# Reading the interface between a minibinder and UPF0235 protein A3F66_03150

The surface this binder covers is made mostly of loops, with neighboring strands and a short stretch of helix, and it displays basic side chains alongside prolines and threonines. It belongs to UPF0235 protein A3F66_03150, from candidate division TM6 bacterium RIFCSPHIGHO2_12_FULL_32_22.

Target sequence: MPIILDIKVFPNSGKQEFKIDNDQLKCYLKSSPEKGKANQELIKMLSKQLNLGQFNFSILSGMTTRLKKVRVNTDLSLDEVLKRLNGAL

Starting sequence of the 92-residue minibinder: SEEELEKLEDLLEDAEYAVGAVSERVKDKKVLKKLKNAVKKAKKKKATKKVMQKLFREFRKILKKAGYGDVWELMKSDHAKQFEEVEIDVDQ

Every structure and every effect on binding described here comes from computation rather than experiment.

The binder meets the target mainly through helices 1 and 4. Each round makes substitutions in the working design, the best binder so far.

## Tyr17Gln + Gly20Asn

What happens when two amide side chains enter helix 1? The pair is predicted to destabilize the complex severely. Binder Tyr17 lies against target Pro11, Pro33 and Thr64 through Arg66 and hydrogen-bonds to Lys68, while binder Gly20 just grazes target Pro33 through Lys35. Glutamine probably cannot replace the ring's broad surface, but the variant has no reliable placement, and either substitution could be responsible.

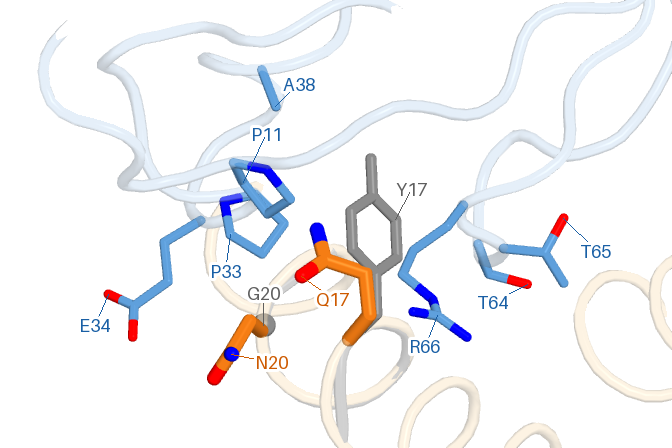
Tyr17Gln + Gly20Asn is overlaid on the earlier pose near target Pro11, Pro33 and Arg66, with old side chains gray, new ones orange and target residues blue. Each close-up shows one of several predicted models, with close polar atoms joined by dashes; the text counts only contacts that most of the models share.

## Ala18Gln + Ala21Met

How do longer side chains fare in place of two helix 1 alanines? They are predicted to destabilize the complex greatly. Both alanines rest on target Thr64. Binder Gln18 adds a hydrogen bond to it, and Met21 extends to target Pro33, Gly36 and Asn39, but binder Tyr17 loses its bond to target Lys68. The added bulk may shift the helix, costing more than the new contacts repay.

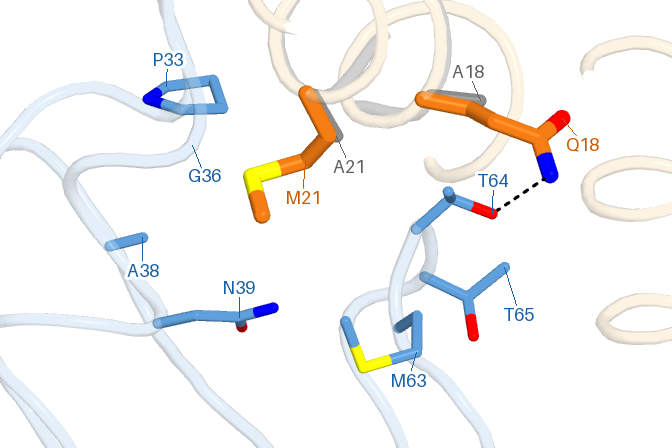
Ala18Gln + Ala21Met appears beside target Pro33, Gly36, Asn39 and Thr64.

## Asp14Ser + Ser23Gly

What follows from trimming two polar residues on helix 1? A large destabilization is predicted. Binder Asp14 forms a salt bridge with target Arg66 and a hydrogen bond to its backbone, whereas Ser14 offers only hydrogen bonding. Gly23 gives up the serine's bond to the backbone of target Lys35, and binder Glu13 stops packing against target Arg66. Lost charge pairing and lost backbone bonding may both contribute.

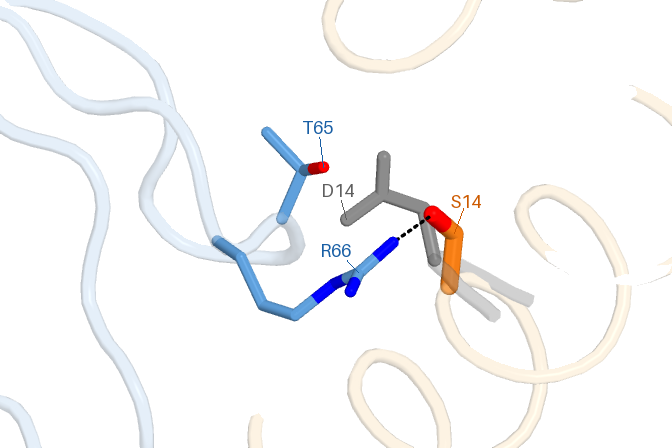
Asp14Ser is shown with target Thr65 and Arg66.

## Glu24Ala + Glu87Gly

What is the effect of removing two glutamates, from helix 1 and a loop? This is predicted to stabilize the complex, and both substitutions enter the working design. Ala24 leans on target Lys35 as the glutamate did, while binder Tyr17 and Ser23 gain hydrogen bonds to target Asn39 and Glu34, respectively. Position 87 makes no lasting contact in either form, so compact, helix-favoring Ala24 is the likelier cause, though it is not tested alone.

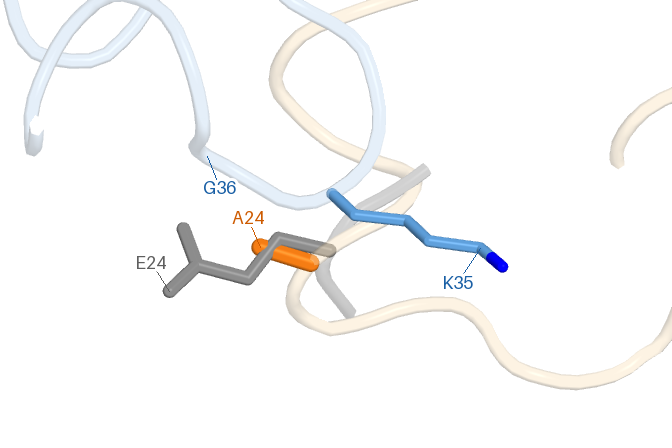
Glu24Ala is drawn next to target Lys35 and Gly36.

## Tyr17Asn + Arg25Val

How does helix 1 respond to these two shorter residues? The variant is predicted to destabilize the complex sharply, and its bound position is uncertain. Binder Arg25 only brushes target Met63, whereas Tyr17 spans target Pro11, Pro33 and Thr64 through Arg66. Asparagine is too small to cover that surface, which plausibly accounts for much of the loss.

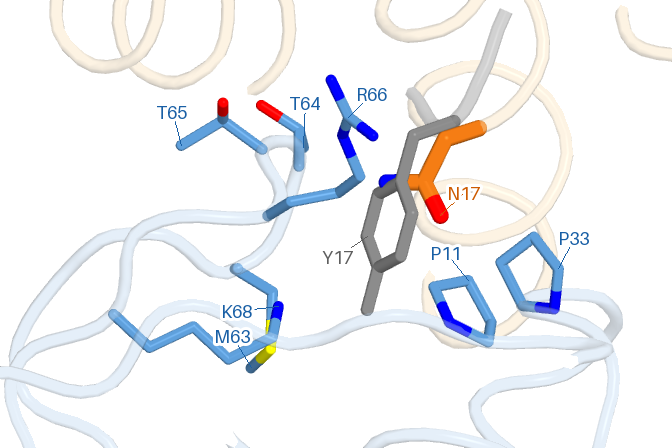
Tyr17Asn is seen among target Pro11, Pro33, Thr64 and Lys68.

## Asp10Glu + Ala24Ser

What do two conservative substitutions in helix 1 do? Together they are predicted to destabilize the complex. Glu10 keeps the aspartate's salt bridge and backbone hydrogen bond to target Arg66 and adds a salt bridge to target Lys8. Ser24 touches target Lys35 just as alanine does. These contacts do not explain the decline.

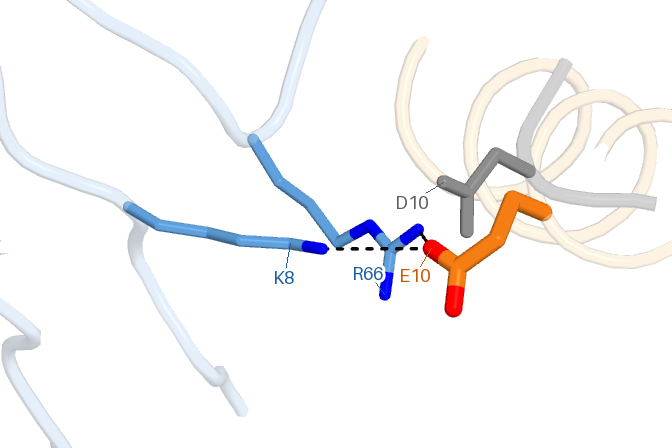
Asp10Glu is pictured with target Lys8 and Arg66.

## Asp28Ser + His79Phe

What comes of a serine in a loop and a phenylalanine in helix 4? The prediction is a more stable complex, and both are carried forward. Binder His79 contacts target Thr64 and Thr65, while Phe79 contacts only Thr65. Position 28 has no steady target partner, and the recently gained bonds to target Asn39 and Glu34 disappear. A less polar ring may suit the threonine's methyl group, but the contacts offer no clear explanation.

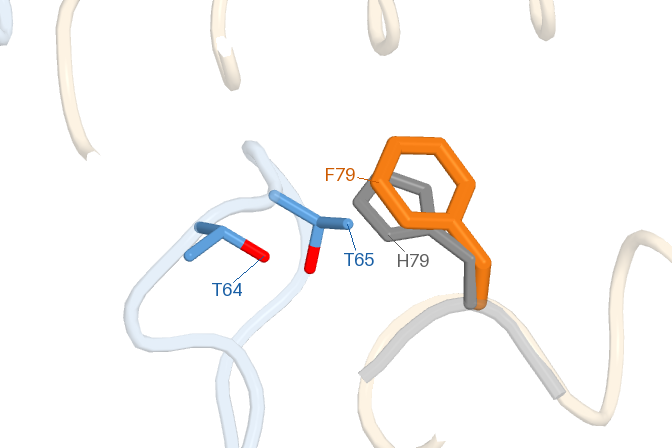
His79Phe appears alongside target Thr64 and Thr65.

## Gly20Ala + Ala24Gly

What if glycine and alanine trade places along helix 1? Predicted stability stays about the same, so the working design is retained. Ala20 settles against target Pro33, which glycine only skims, while Gly24 nearly loses touch with target Lys35. Binder Ala18 also gains a backbone hydrogen bond with target Thr64. Packing gained at one turn may offset packing lost at the next.

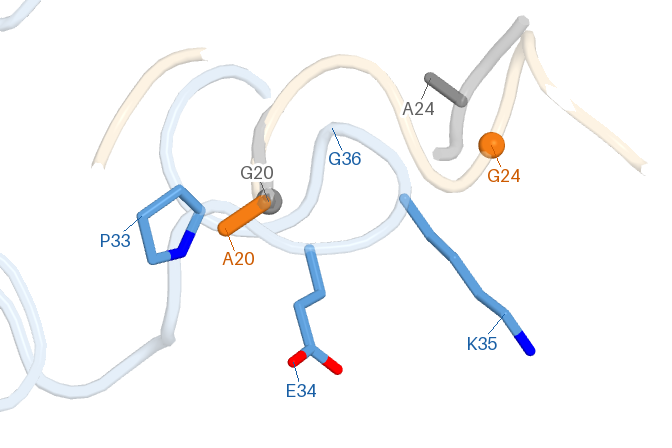
Gly20Ala + Ala24Gly is shown along target Pro33 through Gly36.

## Glu13Phe + Gly20Asn

How does helix 1 fare with a new ring and a new amide? These are predicted to destabilize the complex markedly. Phe13 still lies against target Arg66 but cannot form the glutamate's salt bridge, and binder Asp10 loses its backbone bond to that arginine. Asn20 presses on target Pro33 and Glu34, which glycine hardly reaches. Lost charge pairing, crowding at position 20, or both could be at work.

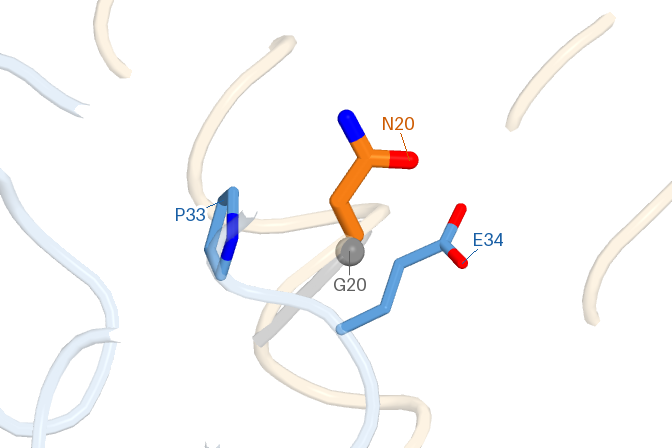
Gly20Asn is drawn beside target Pro33 and Glu34.

## Ala18Ile + Ala21Phe

What happens when two helix 1 alanines become large hydrophobic residues? Strong destabilization is predicted, with no dependable bound arrangement. Both alanines present a small methyl group to target Thr64. Branched isoleucine or bulky phenylalanine may prevent that close approach, although this round cannot separate them.

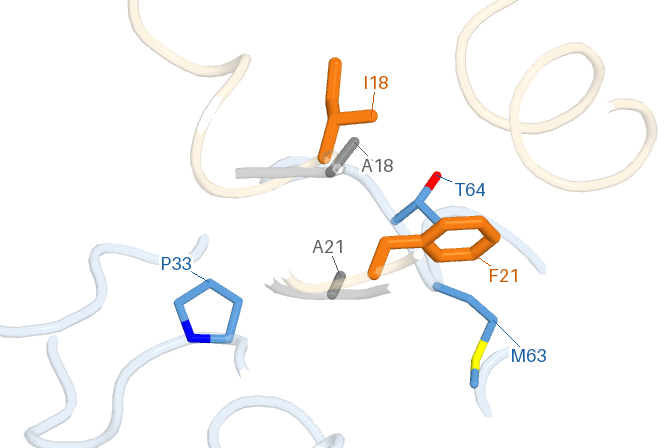
Ala18Ile + Ala21Phe is superimposed on the earlier pose near target Pro33, Met63 and Thr64.

## Asp10Ala + Ala24Ser

What if helix 1 loses a carboxylate and gains a hydroxyl? The combination is predicted to destabilize the complex. Ala10 retains the backbone bond to target Arg66 but forfeits the salt bridges that Asp10 now makes with target Lys8 and Arg66. Ser24 stays against target Lys35, and new bonds form to target Thr64 and Glu34. Lost charge may matter, yet both Ser24 variants decline, so serine's weaker helix preference is also a candidate.

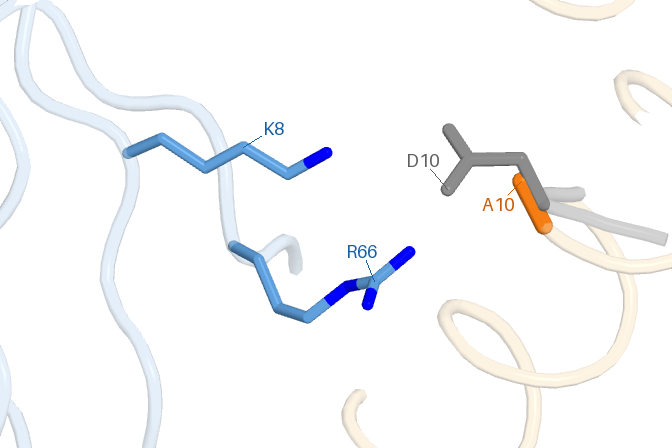
Asp10Ala is seen with target Lys8 and Arg66.

## Tyr17Asp + Met75Lys

What do new charges in helices 1 and 4 bring? They are predicted to destabilize the complex heavily, and the binder cannot be placed with confidence. Binder Met75 makes only glancing contact with target Thr64, while Tyr17 covers target Pro11 and Pro33. A short, charged aspartate is probably a poor partner for those nonpolar rings.

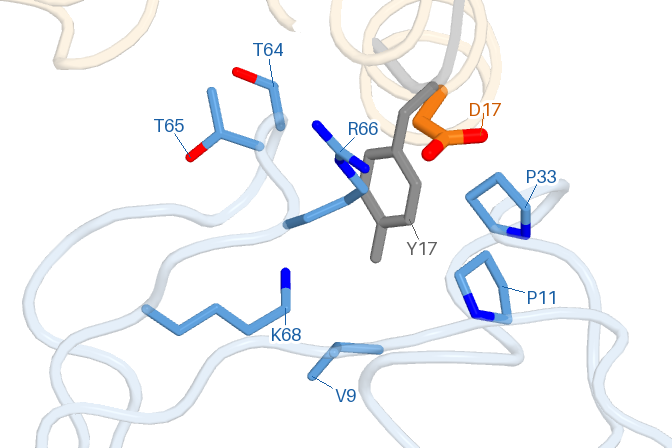
Tyr17Asp is laid over the earlier pose among target Pro11, Pro33, Arg66 and Lys68.

## Asp14Lys + Ala24Leu

How does a charge reversal paired with a leucine affect helix 1? The complex is predicted to become far less stable, with no trustworthy binding geometry. Binder Asp14 pairs with target Arg66, so lysine would likely replace attraction with repulsion. Leucine also adds bulk where Ala24 meets target Lys35, and its share of the effect is unknown.

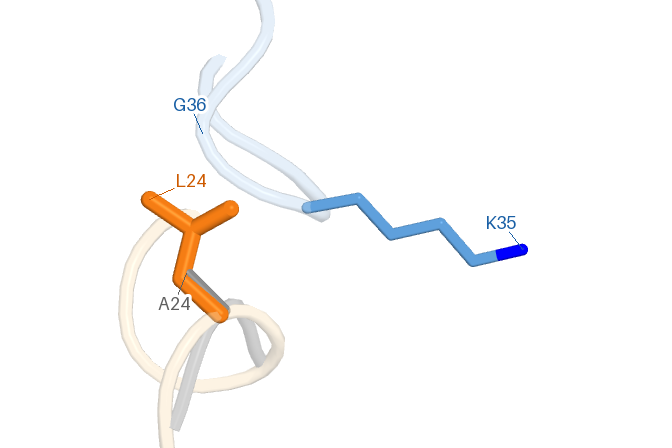
Ala24Leu is overlaid on the earlier pose beside target Lys35 and Gly36.

## Lys41Arg + Ala47Val

What results from an arginine in helix 2 and a valine in a loop? They are predicted to leave stability essentially unchanged and are not adopted. Neither position holds a steady contact with the target before or after, which fits the outcome.

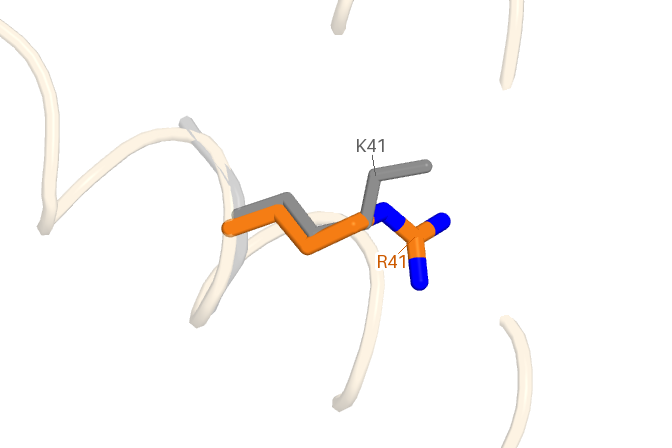
Lys41Arg is shown with no target residue near enough to draw.

## Asp10Glu + Ala21Trp

What do a longer acid and a tryptophan do on helix 1? The pair is predicted neither to stabilize nor to destabilize the complex appreciably, and the working design stands. Glu10 preserves the links to target Lys8 and Arg66. Trp21 keeps the contact with target Thr64 and adds Met63, while hydrogen bonds appear elsewhere to target Glu34, Asn39 and Thr64. Position 21 apparently has room for bulk, pointing to position 18 as the likelier problem when both alanines are enlarged.

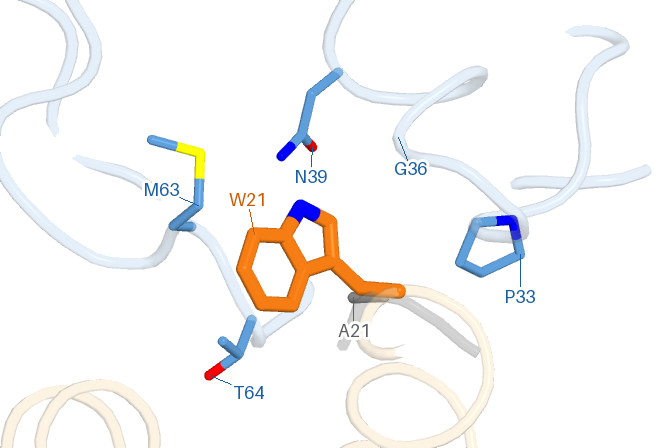
Ala21Trp appears near target Pro33, Asn39, Met63 and Thr64.

## Ala18Leu + Ser23Glu

What follows when two small helix 1 residues become leucine and glutamate? A major destabilization is predicted, and the bound position is unresolved. Leucine may not fit where Ala18 meets target Thr64. Glutamate also removes the hydroxyl that can bond to the backbone of target Lys35, and it could be repelled by target Glu34.

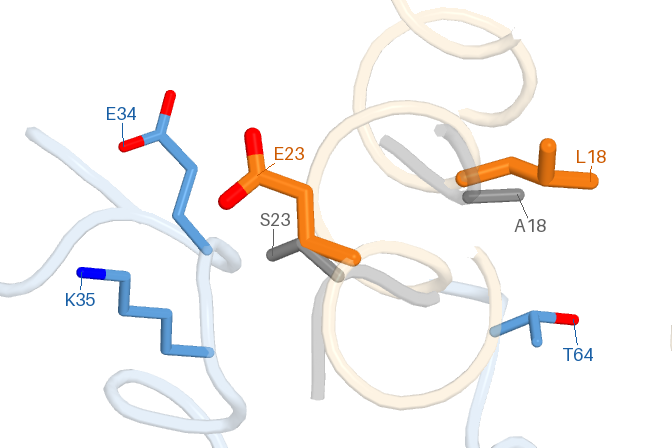
Ala18Leu + Ser23Glu is pictured with target Glu34, Lys35 and Thr64.

## Ala18His + Asp78Arg

How do a histidine in helix 1 and an arginine in helix 4 fare? They are predicted to destabilize the complex severely, leaving no reliable fit. Binder Asp78 hydrogen-bonds to the backbone of target Gly62, Met63 and Thr64, and to the Thr64 side chain. Arginine, a long hydrogen-bond donor, is unlikely to replace that acceptor, and histidine again enlarges Ala18 beside the same threonine.

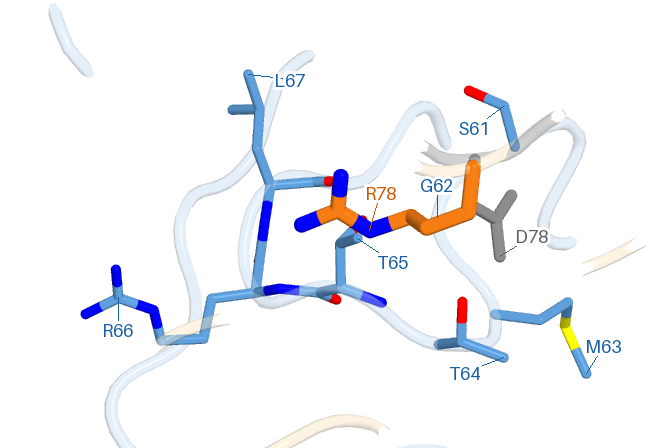
Asp78Arg is superimposed on the earlier pose along target Ser61 through Leu67.

## Tyr17Ile + Asp78Asn

What if isoleucine replaces the helix 1 tyrosine and an amide replaces the helix 4 aspartate? This is predicted to destabilize the complex greatly, and the variant's placement is uncertain. Isoleucine is hydrophobic but lacks both the flat face that covers the target prolines and the hydroxyl that reaches target Lys68. Asparagine keeps aspartate's shape without its charge, which may weaken bonding to the backbone of target Gly62 through Thr64.

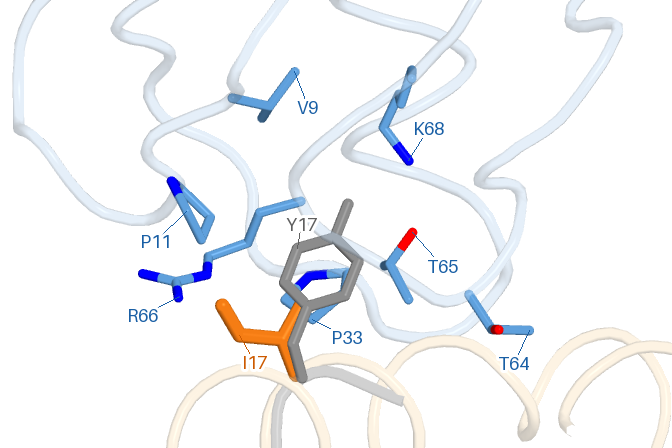
Tyr17Ile is laid over the earlier pose near target Pro11, Pro33, Thr65 and Lys68.

## The resulting design

The best design carries Glu24Ala + Asp28Ser + His79Phe + Glu87Gly. It is predicted to form a far more stable complex than the starting binder, with a confidently modelled interface.

Final sequence: SEEELEKLEDLLEDAEYAVGAVSARVKSKKVLKKLKNAVKKAKKKKATKKVMQKLFREFRKILKKAGYGDVWELMKSDFAKQFEEVGIDVDQ

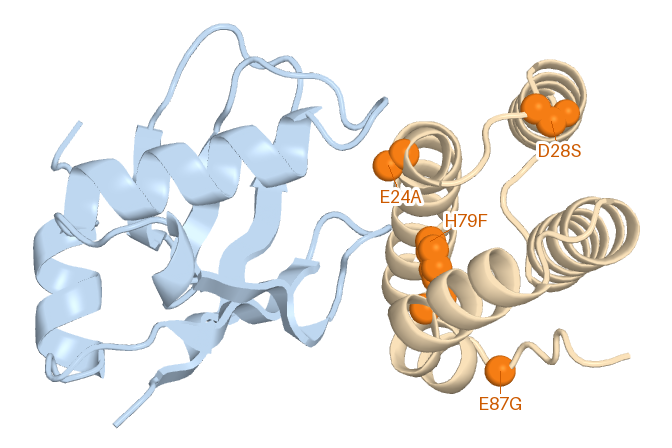
The whole final complex shows the target in pale blue and the binder in pale orange, with side chains that differ from the start as orange spheres.

## What this target wants from a binder

Because substitutions come in pairs, preferences at single positions are inferences. The predictions favor tyrosine at binder position 17, spread across target Pro11, Pro33 and the Thr64 loop, and aspartate at 78 to accept hydrogen bonds from that loop's backbone. They also favor acids at binder positions 13 and 14 around target Arg66, with either aspartate or glutamate apparently serving at 10.

Elsewhere on binder helix 1, they favor small residues: alanine at 18, glycine or alanine at 20, serine at 23 and alanine at 24. Position 21 can accommodate tryptophan without evident benefit. On helix 4, the favored design sets Leu74 against target Met63 and Thr64, and Phe79 against target Thr65.

The predictions argue against replacing binder Tyr17 or Ser23, enlarging Ala18, putting asparagine at 20 or serine at 24, and neutralizing or reversing the acids at 10, 13, 14 and 78. Extra contacts alone do not reliably raise predicted stability on this surface.